Engineer: This site presents an exposed strand, loops of mixed charge and a polar helix face, all of which water already serves well. How does an antibody compete? The target is a dinitrogenase iron-molybdenum cofactor biosynthesis protein from Bacteroidales.

Target sequence: MKVAITSSGKELTSLPDKRFGRCNYFVIYDTENDSVEVVDNPNRDHNEGAGPAAVQLIASKGAGKIITGHLGDKAATVAKRLGMEMTPLDDNQRSVEEVIQMIRQNN

Starting Fv, numbered sequentially along each chain: VH: EVQLVESGGGLVQPGGSLRLSCAASGFTISSFVMHWVRQAPGKGLEWVAYILLKESSKSYADSVKGRFTISADTSKNTAYLQMNSLRAEDTAVYYCARLPGFYVDSSGIYIYDLSAYWGQGTLVTVSS VL: DIQMTQSPSSLSASVGDRVTITCRASQSISNNLAWYQQKPGKAPKLLIYSASSLQSGVPSRFSGSRSGTDFTLTISSLQPEDFATYYCQQTYTLPATFGQGTKVEIK

Modelled complex:
């Protein structure tokens, strides 16, 4: 399974981005291969529809789960229709890498 | 389950050649950096070569440049190390591995490998 | 290429001792460092990635830390099964480079 985590930067030491549709990057963690792809978010500067477009982007990367600080109603609706799991992450003291470590330890 | 299985080691005279194979299962080698790392008897780990098929990139340690060639066959999910002009100092156990690290692809995407997978190793002995 | 200078080359310690092993990078690598344990006749086993993140299944007596370009592996209470050689590896750039190794002998 692939898990999408919103990130403020390209490095895994970055903090998660509190926003979903306008986050700087998506970190796509592949739990089966234990690998990560850090994807630029082209939708962050869109006037509208950034959330639903972001869901489609991470789905195209094969993500089945989203970990983010805030997920708007329109994005949540699209994610539910695609069968994606959504988990809020409101701890901005943990880096993206620490979030990944928590996922690895729980598997 | 991820597995790496090396083969092709043996006894060879100085100046001779050997081809090592690394058969991979549980992942597609074209998606990851594949490494060869060797360890001479009683000595430490020495990186030898890598191949990154996705970016058409490979590199060699100075000690083997011009003598060793790394390659891969994606249809067999197998990496190779062709070793020519072998010397006594090439005597070692040769491991193939996936190692933790990252690279930036041609599109600017950061790709991380968080895993370490090593084969069992294959012994190469270069002796008269 | 990034050089990794590891020390000491060997040490002897008693069961229960606190053991520290250091590794210095020739340039900044952020937290991109892994530690391995290797027993005779076996391939190396990953203990720690990203300087301080413990690999799944590794006992909590192992820990890693970073100060600038200096990295430390600590075994808080040495056990008989910890007899092995330990290596650092920088994970910042290709090619992978390793420290020279530290042989830990248990009396």
């Amino acid at each position: 399974m692939k898990v999408a985590i919103t990130s403020s930067g390209k490095e895994l030491t970055s903090l998660p981005d509190k926003r979903f549709g306008r986050c700087n990057y998506f970190v796509i963690y592949d739990t089966e291969n234990d690998s990560v792809e850090v994807v630029d978010n082209p939708n962050r500067d869109h006037n509208e529809g950034a959330g639903p477009a972001a869901v489609q982007l991470i789905a195209s990367k094969g993500a089945g789960k989203i970990i983010t600080g805030h997920l708007g109603d329109k994005a949540a609706t699209v994610a539910k229709r695609l069968g994606m799991e959504m988990t809020p992450l409101d701890d901005n003291q943990r880096s993206v890498e620490e979030v990944i470590q928590m996922i690895r330890q729980n598997n | 389950e991820v597995q790496l299985v090396e083969s092709g080691g043996g006894l060879v005279q100085p100046g001779g050649s050997l081809r090592l194979s690394c058969a991979a299962s549980g992942f597609t080698i074209s998606s990851f950096v594949m490494h060869w790392v060797r360890q001479a008897p009683g000595k430490g780990l020495e990186w030898v070569a890598y191949i990154l098929l996705k970016e058409s990139s490979k590199s060699y340690a100075d000690s083997v440049k011009g003598r060793f060639t790394i390659s891969a066959d994606t249809s067999k999910n197998t990496a190779y190390l062709q070793m020519n002009s072998l010397r006594a100092e090439d005597t070692a156990v040769y491991y193939c591995a996936r190692l933790p690290g990252f690279y930036v692809d041609s599109s600017g995407i950061y790709i991380y490998d968080l895993s370490a997978y090593w084969g069992q190793g294959t012994l190469v002995t270069v002796s008269s | 290429d990034i050089q990794m200078t590891q020390s000491p080359s060997s040490l002897s310690a008693s069961v229960g001792d606190r053991v520290t092993i250091t590794c210095r990078a020739s340039q900044s690598i952020s937290n991109n460092l892994a530690w391995y344990q290797q027993k005779p006749g076996k391939a190396p086993k990953l203990l720690i990635y990203s300087a301080s993140s413990l690999q799944s299944g590794v006992p909590s007596r192992f820990s890693g830390s970073r100060s600038g370009t200096d990295f430390t592996l600590t075994i808080s209470s040495l056990q008989p099964e910890d007899f092995a050689t330990y290596y650092c590896q920088q994970t910042y750039t290709l090619p992978a480079t390793f420290g020279q190794g530290t042989k830990v002998e248990i009396k």

Analyst: The structures, and every verdict on whether binding rises, falls or holds, are computed rather than measured. Initially, CDR-H3 runs along the target's strand, with VH Y110, Y112 and L114 pairing backbone to backbone with target V38, V36 and D34. VH F32 and R98 meet target N33, while VL hydrogen-bonds to E97 and R104 on the target's helix.

Engineer: In which direction do VH D105T and Y110P together push binding?

Analyst: Sharply downward, by prediction, with no reliable bound structure. VH D105 has no lasting target contact, but Y110 rests against target K10 and V38 and pairs with the V38 backbone. Proline lacks an amide hydrogen and may disrupt that pairing, though this candidate cannot separate the substitutions.

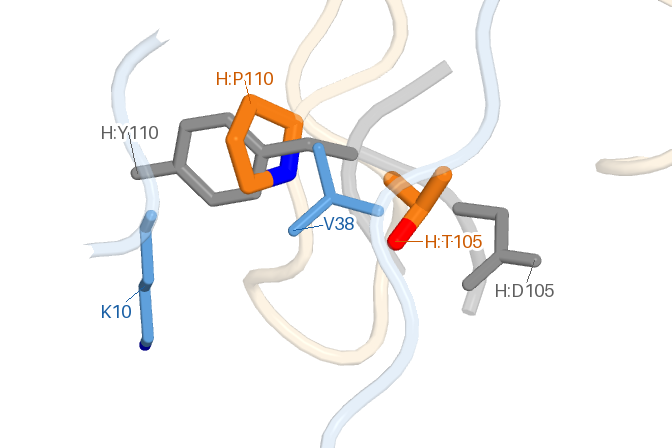
VH Y110P and D105T with target K10 and V38, old side chains in gray, new ones in orange and target residues in blue. Here and below, any dashes link polar atoms that lie close in one sampled model; the text counts only contacts that most of the models share.

Engineer: Compare VH Y110R with the starting design: which binds more tightly?

Analyst: The variant, by a large predicted margin, so it becomes the working design. Arginine keeps the backbone pairing and the packing against target K10 and V38. The contacts don't explain the gain: it sits near the like-charged K10, VH I111 leaves target E37, and VH Y112 loses its bond to the K10 backbone.

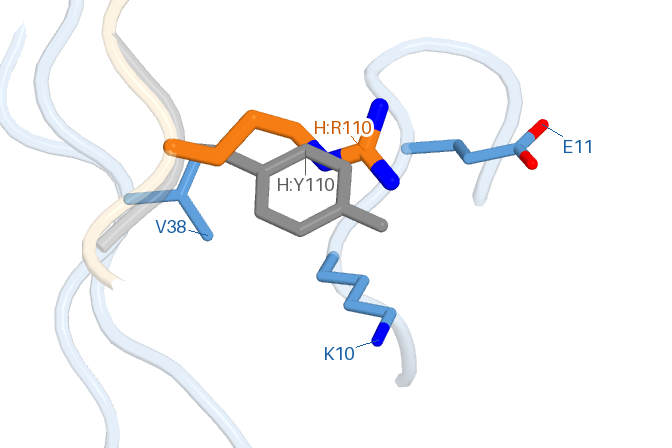
VH Y110R with target K10, E11 and V38.

Engineer: Suppose someone swaps in VH Y112T. Is that an upgrade?

Analyst: No, a large predicted downgrade, with no dependable placement on the target. Tyrosine covers target L12, V36 and V38 while its backbone pairs with V36. Threonine is probably too small to cover that hydrophobic patch.

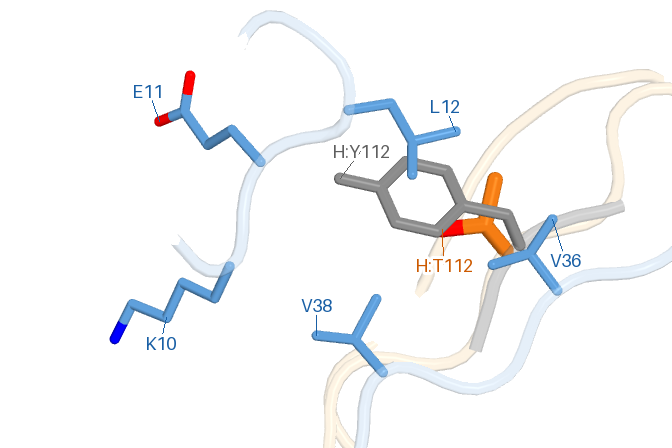
VH Y112T, overlaid on the earlier pose, with target K10, E11, L12, V36 and V38.

Engineer: Say what VH R110D does to the interaction.

Analyst: It is predicted to loosen it greatly, leaving the bound arrangement uncertain. Aspartate might seem a natural partner for target K10, but it lacks the long body that arginine or tyrosine lays against K10 and V38. Nearby target E11 and E37 may also repel it.

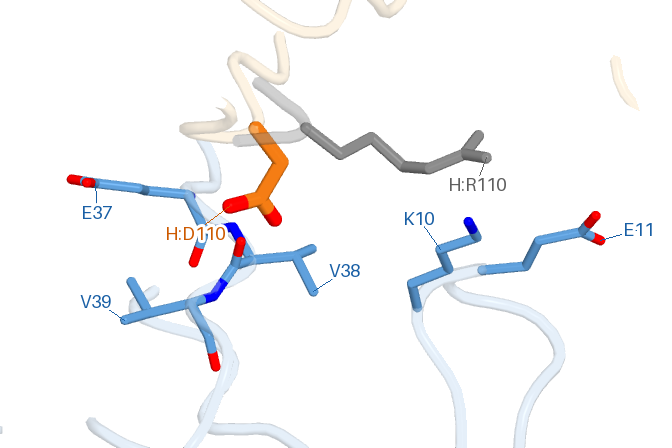
VH R110D, overlaid on the earlier pose, with target K10, E11, E37, V38 and V39.

Engineer: Which way does binding move with VH K58T and D113Q?

Analyst: Upward in the prediction, and both join the working design. Position 58 in CDR-H2 makes no sustained target contact either way, and 113 only grazes target D34 before and after. VH R110 gains a hydrogen bond to the target K10 backbone, and VH S115 settles against D34. Removing an acid beside D34 could help, but neither substitution is tested alone.

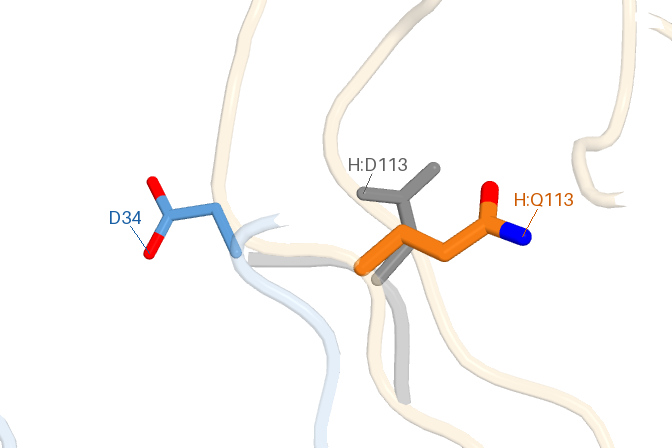
VH D113Q with target D34.

Engineer: Which binds more tightly, VH I109T or the working design?

Analyst: Neither; they are computed to be about equivalent, so isoleucine stays. Threonine leans on target E37 as isoleucine does, suggesting that this spot needn't be strongly hydrophobic. VL N31 loses its hydrogen bond to target E97 without evident cost.

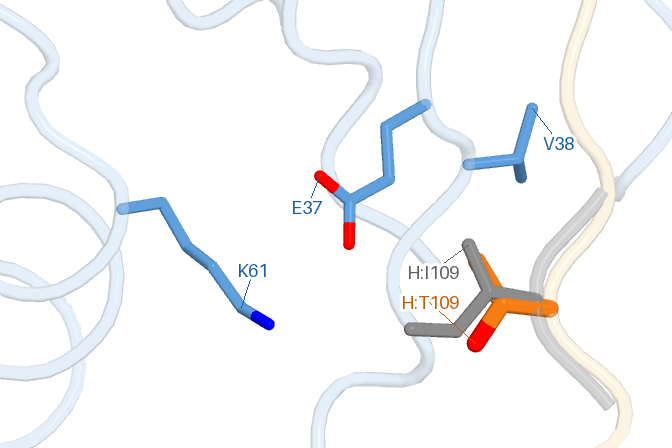
VH I109T with target E37, V38 and K61.

Engineer: Would VH R98T be an upgrade?

Analyst: No, predicted binding falls a long way. At the base of CDR-H3, arginine hydrogen-bonds to the backbone of target N33, whereas threonine makes no lasting contact. VH R110 also loses its bond to target K10, so R98 may both reach the target and brace the loop.

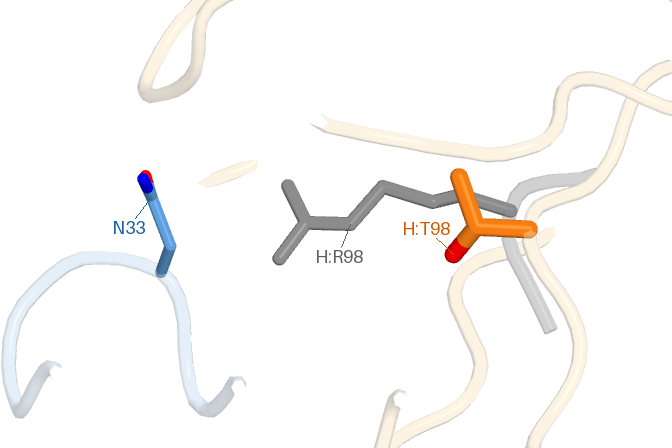
VH R98T with target N33.

Engineer: What do VH Y112W and VL S30E do to the interaction?

Analyst: Nothing notable; the modelled interaction holds, and neither is kept. Tryptophan preserves the cover of target L12, V36 and V38 and the backbone pairing. In CDR-L1, a serine brushing target T13 becomes a glutamate near the like-charged E11. VH R110 loses contact with target V38, VH L114 with Y29, and VL N31 its bond to E97. A larger ring seems tolerated, though opposing effects could be cancelling.

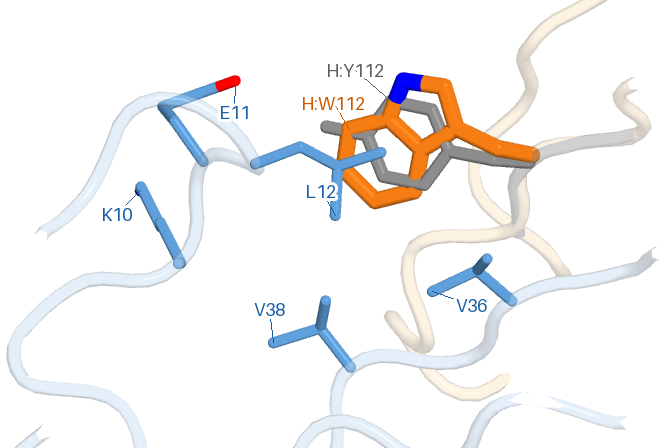
VH Y112W with target K10, E11, L12, V36 and V38.

Engineer: Where do VH L114N and VL S53G send binding?

Analyst: Far downward, according to the prediction, and no trustworthy complex emerges. VH L114 nestles among target Y29, D34, V36 and R104, while VL S53 only skims target Q101. A polar amide in that partly hydrophobic niche is the likelier culprit, but glycine could also loosen CDR-L2.

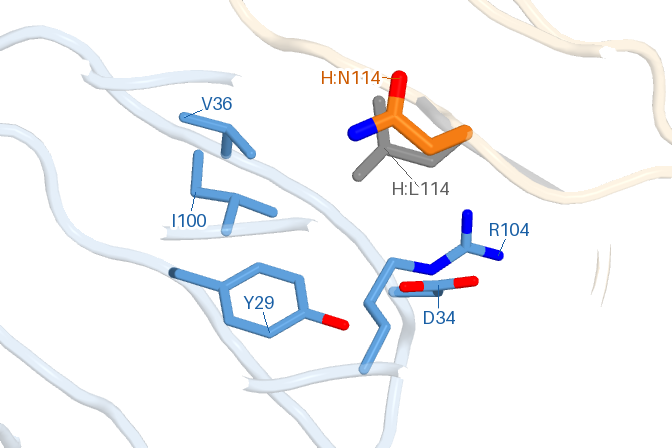
VH L114N, overlaid on the earlier pose, with target Y29, D34, V36, I100 and R104.

Engineer: Set VH I109D against the working design. Which is tighter?

Analyst: They look equivalent in the model, so nothing is carried forward. The packing shifts from target E37 to V38. The new aspartate and VH D105 both lie near the negative E37, and VH R110 loses its bond to target K10. Tolerating even this suggests that 109 is permissive, perhaps because water screens the charges.

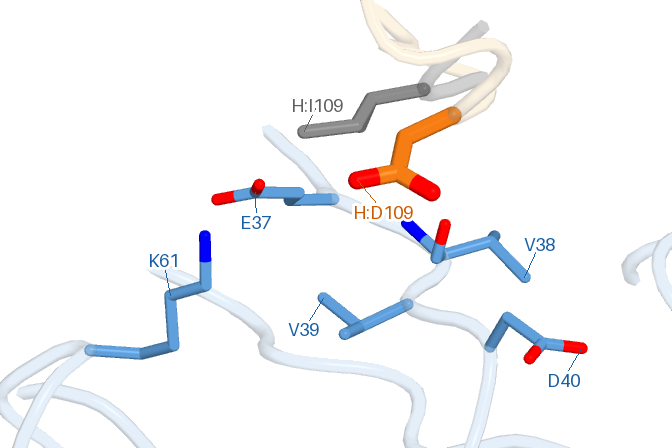
VH I109D with target E37, V38, V39, D40 and K61.

Engineer: Suppose VH R110Y restores the original residue. Is that an upgrade?

Analyst: No, more of a predicted wash, and arginine stays. Here R110 has a salt bridge to target E11 and a hydrogen bond to the K10 backbone. Tyrosine gives those up but keeps the K10 and V38 packing and the backbone pairing, which may be what matters. Arginine's earlier advantage doesn't recur with VH T58 and Q113 present, and the contacts don't say why.

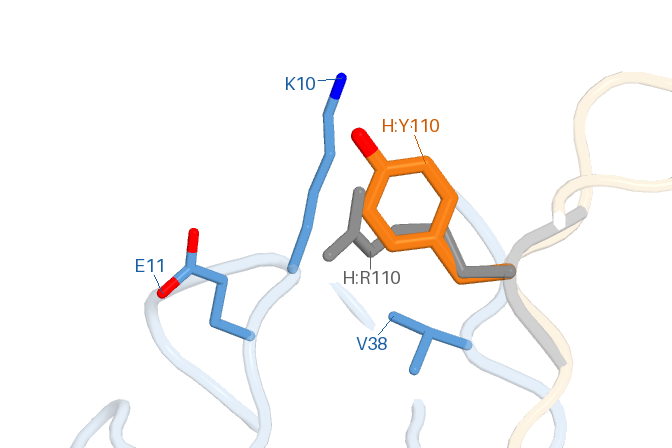
VH R110Y with target K10, E11 and V38.

Engineer: Say what VL Y49L does to the interaction.

Analyst: It tightens the predicted interaction and enters the working design. This framework tyrosine lies against target R104 and hydrogen-bonds to it, whereas leucine only brushes Q101 and R104. Meanwhile, the VH L114 backbone gains a hydrogen bond to R104. The smaller residue may free that arginine to reach CDR-H3.

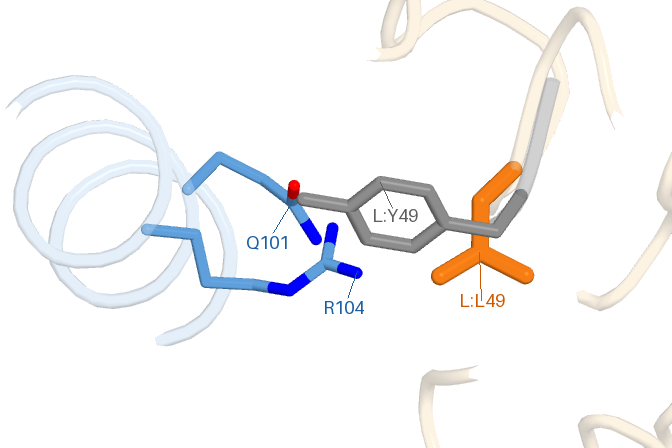
VL Y49L with target Q101 and R104.

Engineer: In which direction do VL L49K and L54Y push binding?

Analyst: Downward, as modelled. Lysine forms a salt bridge with target E97 but sits near the positive R104, and the backbone bond from VL 54 moves from target Q105 to Q101. VL S30 gains a bond to target E11 and VL N31 meets T13. However, VH L114 loses its bond and packing with R104, and VH R110 its bond to K10. Disturbing R104 may outweigh the gains, though either substitution could be responsible.

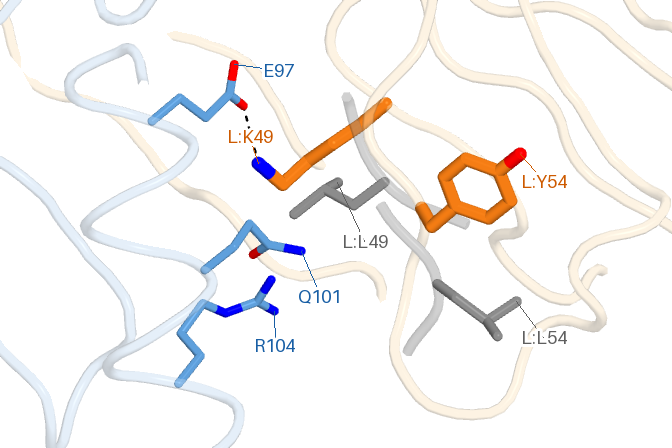
VL L49K and L54Y with target E97, Q101 and R104.

Engineer: Between VL L54S and the working design, which holds the target better?

Analyst: Neither, in the prediction, so leucine remains. The backbone hydrogen bond to target Q105 fades to a glancing contact, suggesting that this CDR-L2 bond contributes little.

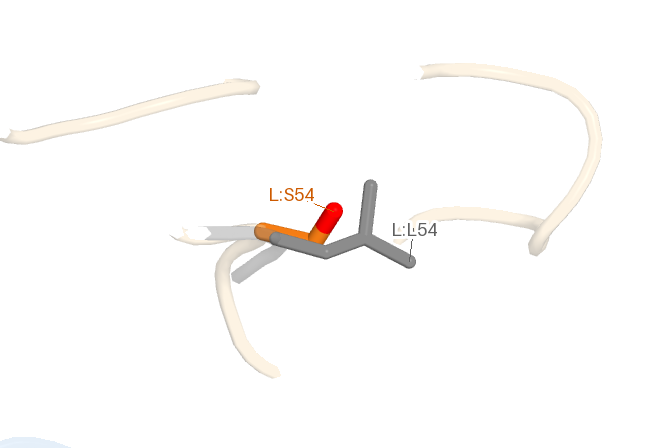
VL L54S, with no target residue near enough to be drawn.

Engineer: Would swapping in VH I111L and Y112H be an upgrade?

Analyst: No, the computed downgrade is large. Leucine still touches target E37, and histidine retains the contacts with L12 and V36 and the backbone pairing, so the contacts don't explain it. A smaller, more polar ring may cover the patch poorly, or losing isoleucine's beta branch may destabilize the strand.

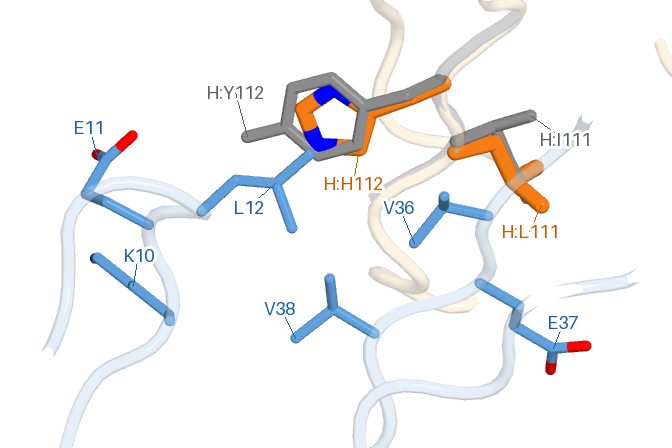
VH Y112H and I111L with target K10, E11, L12, V36, E37 and V38.

Engineer: What does VH L114M do to the interaction?

Analyst: It loosens it, by prediction. Methionine keeps the backbone bonds to target D34 and R104 and still lies against D34, but trades packing with Y29, V36 and R104 for I100. Leucine's branched shape seems to fill this niche better than a flexible chain.

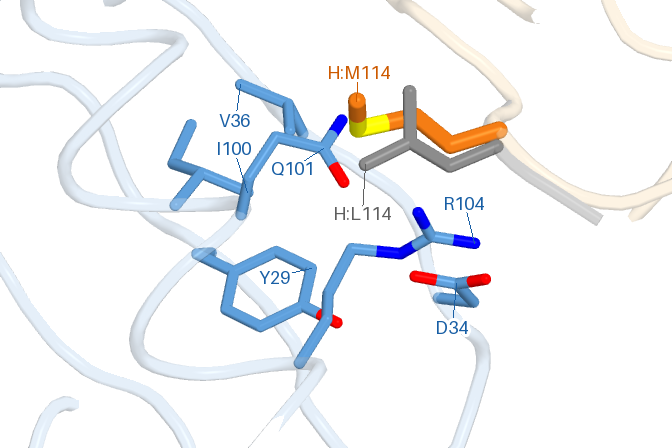
VH L114M with target Y29, D34, V36, I100, Q101 and R104.

Engineer: Which design comes out best overall?

Analyst: The one carrying VH K58T, Y110R and D113Q with VL Y49L. Its interface is confidently modelled, and it is predicted to bind far better than the start.

Final sequence: VH: EVQLVESGGGLVQPGGSLRLSCAASGFTISSFVMHWVRQAPGKGLEWVAYILLKESSTSYADSVKGRFTISADTSKNTAYLQMNSLRAEDTAVYYCARLPGFYVDSSGIRIYQLSAYWGQGTLVTVSS VL: DIQMTQSPSSLSASVGDRVTITCRASQSISNNLAWYQQKPGKAPKLLILSASSLQSGVPSRFSGSRSGTDFTLTISSLQPEDFATYYCQQTYTLPATFGQGTKVEIK

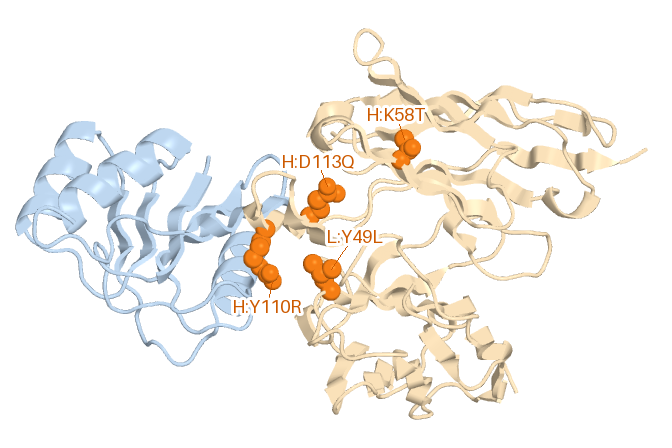
The whole final complex, with the target pale blue, the binder pale orange and side chains that differ from the start as orange spheres.

Engineer: So what does this target want from a binder?

Analyst: The predictions favor a CDR-H3 that pairs its backbone with target D34, V36 and V38. Along it, they favor arginine or tyrosine at VH 110 against target K10 and V38, a large aromatic at VH 112 over L12 and V36, and leucine at VH 114 beside Y29 and V36, with VH R98 reaching N33. They also prefer VH T58 and Q113 as a pair, and leucine at VL 49, apparently leaving target R104 available to CDR-H3. VH 109 and VL 54 look more forgiving.

They disfavor aspartate at VH 110, threonine at VH 98 or 112, and methionine at VH 114. Proline at VH 110, histidine at VH 112, asparagine at VH 114 and lysine at VL 49 are also suspect, though each appears only alongside another substitution.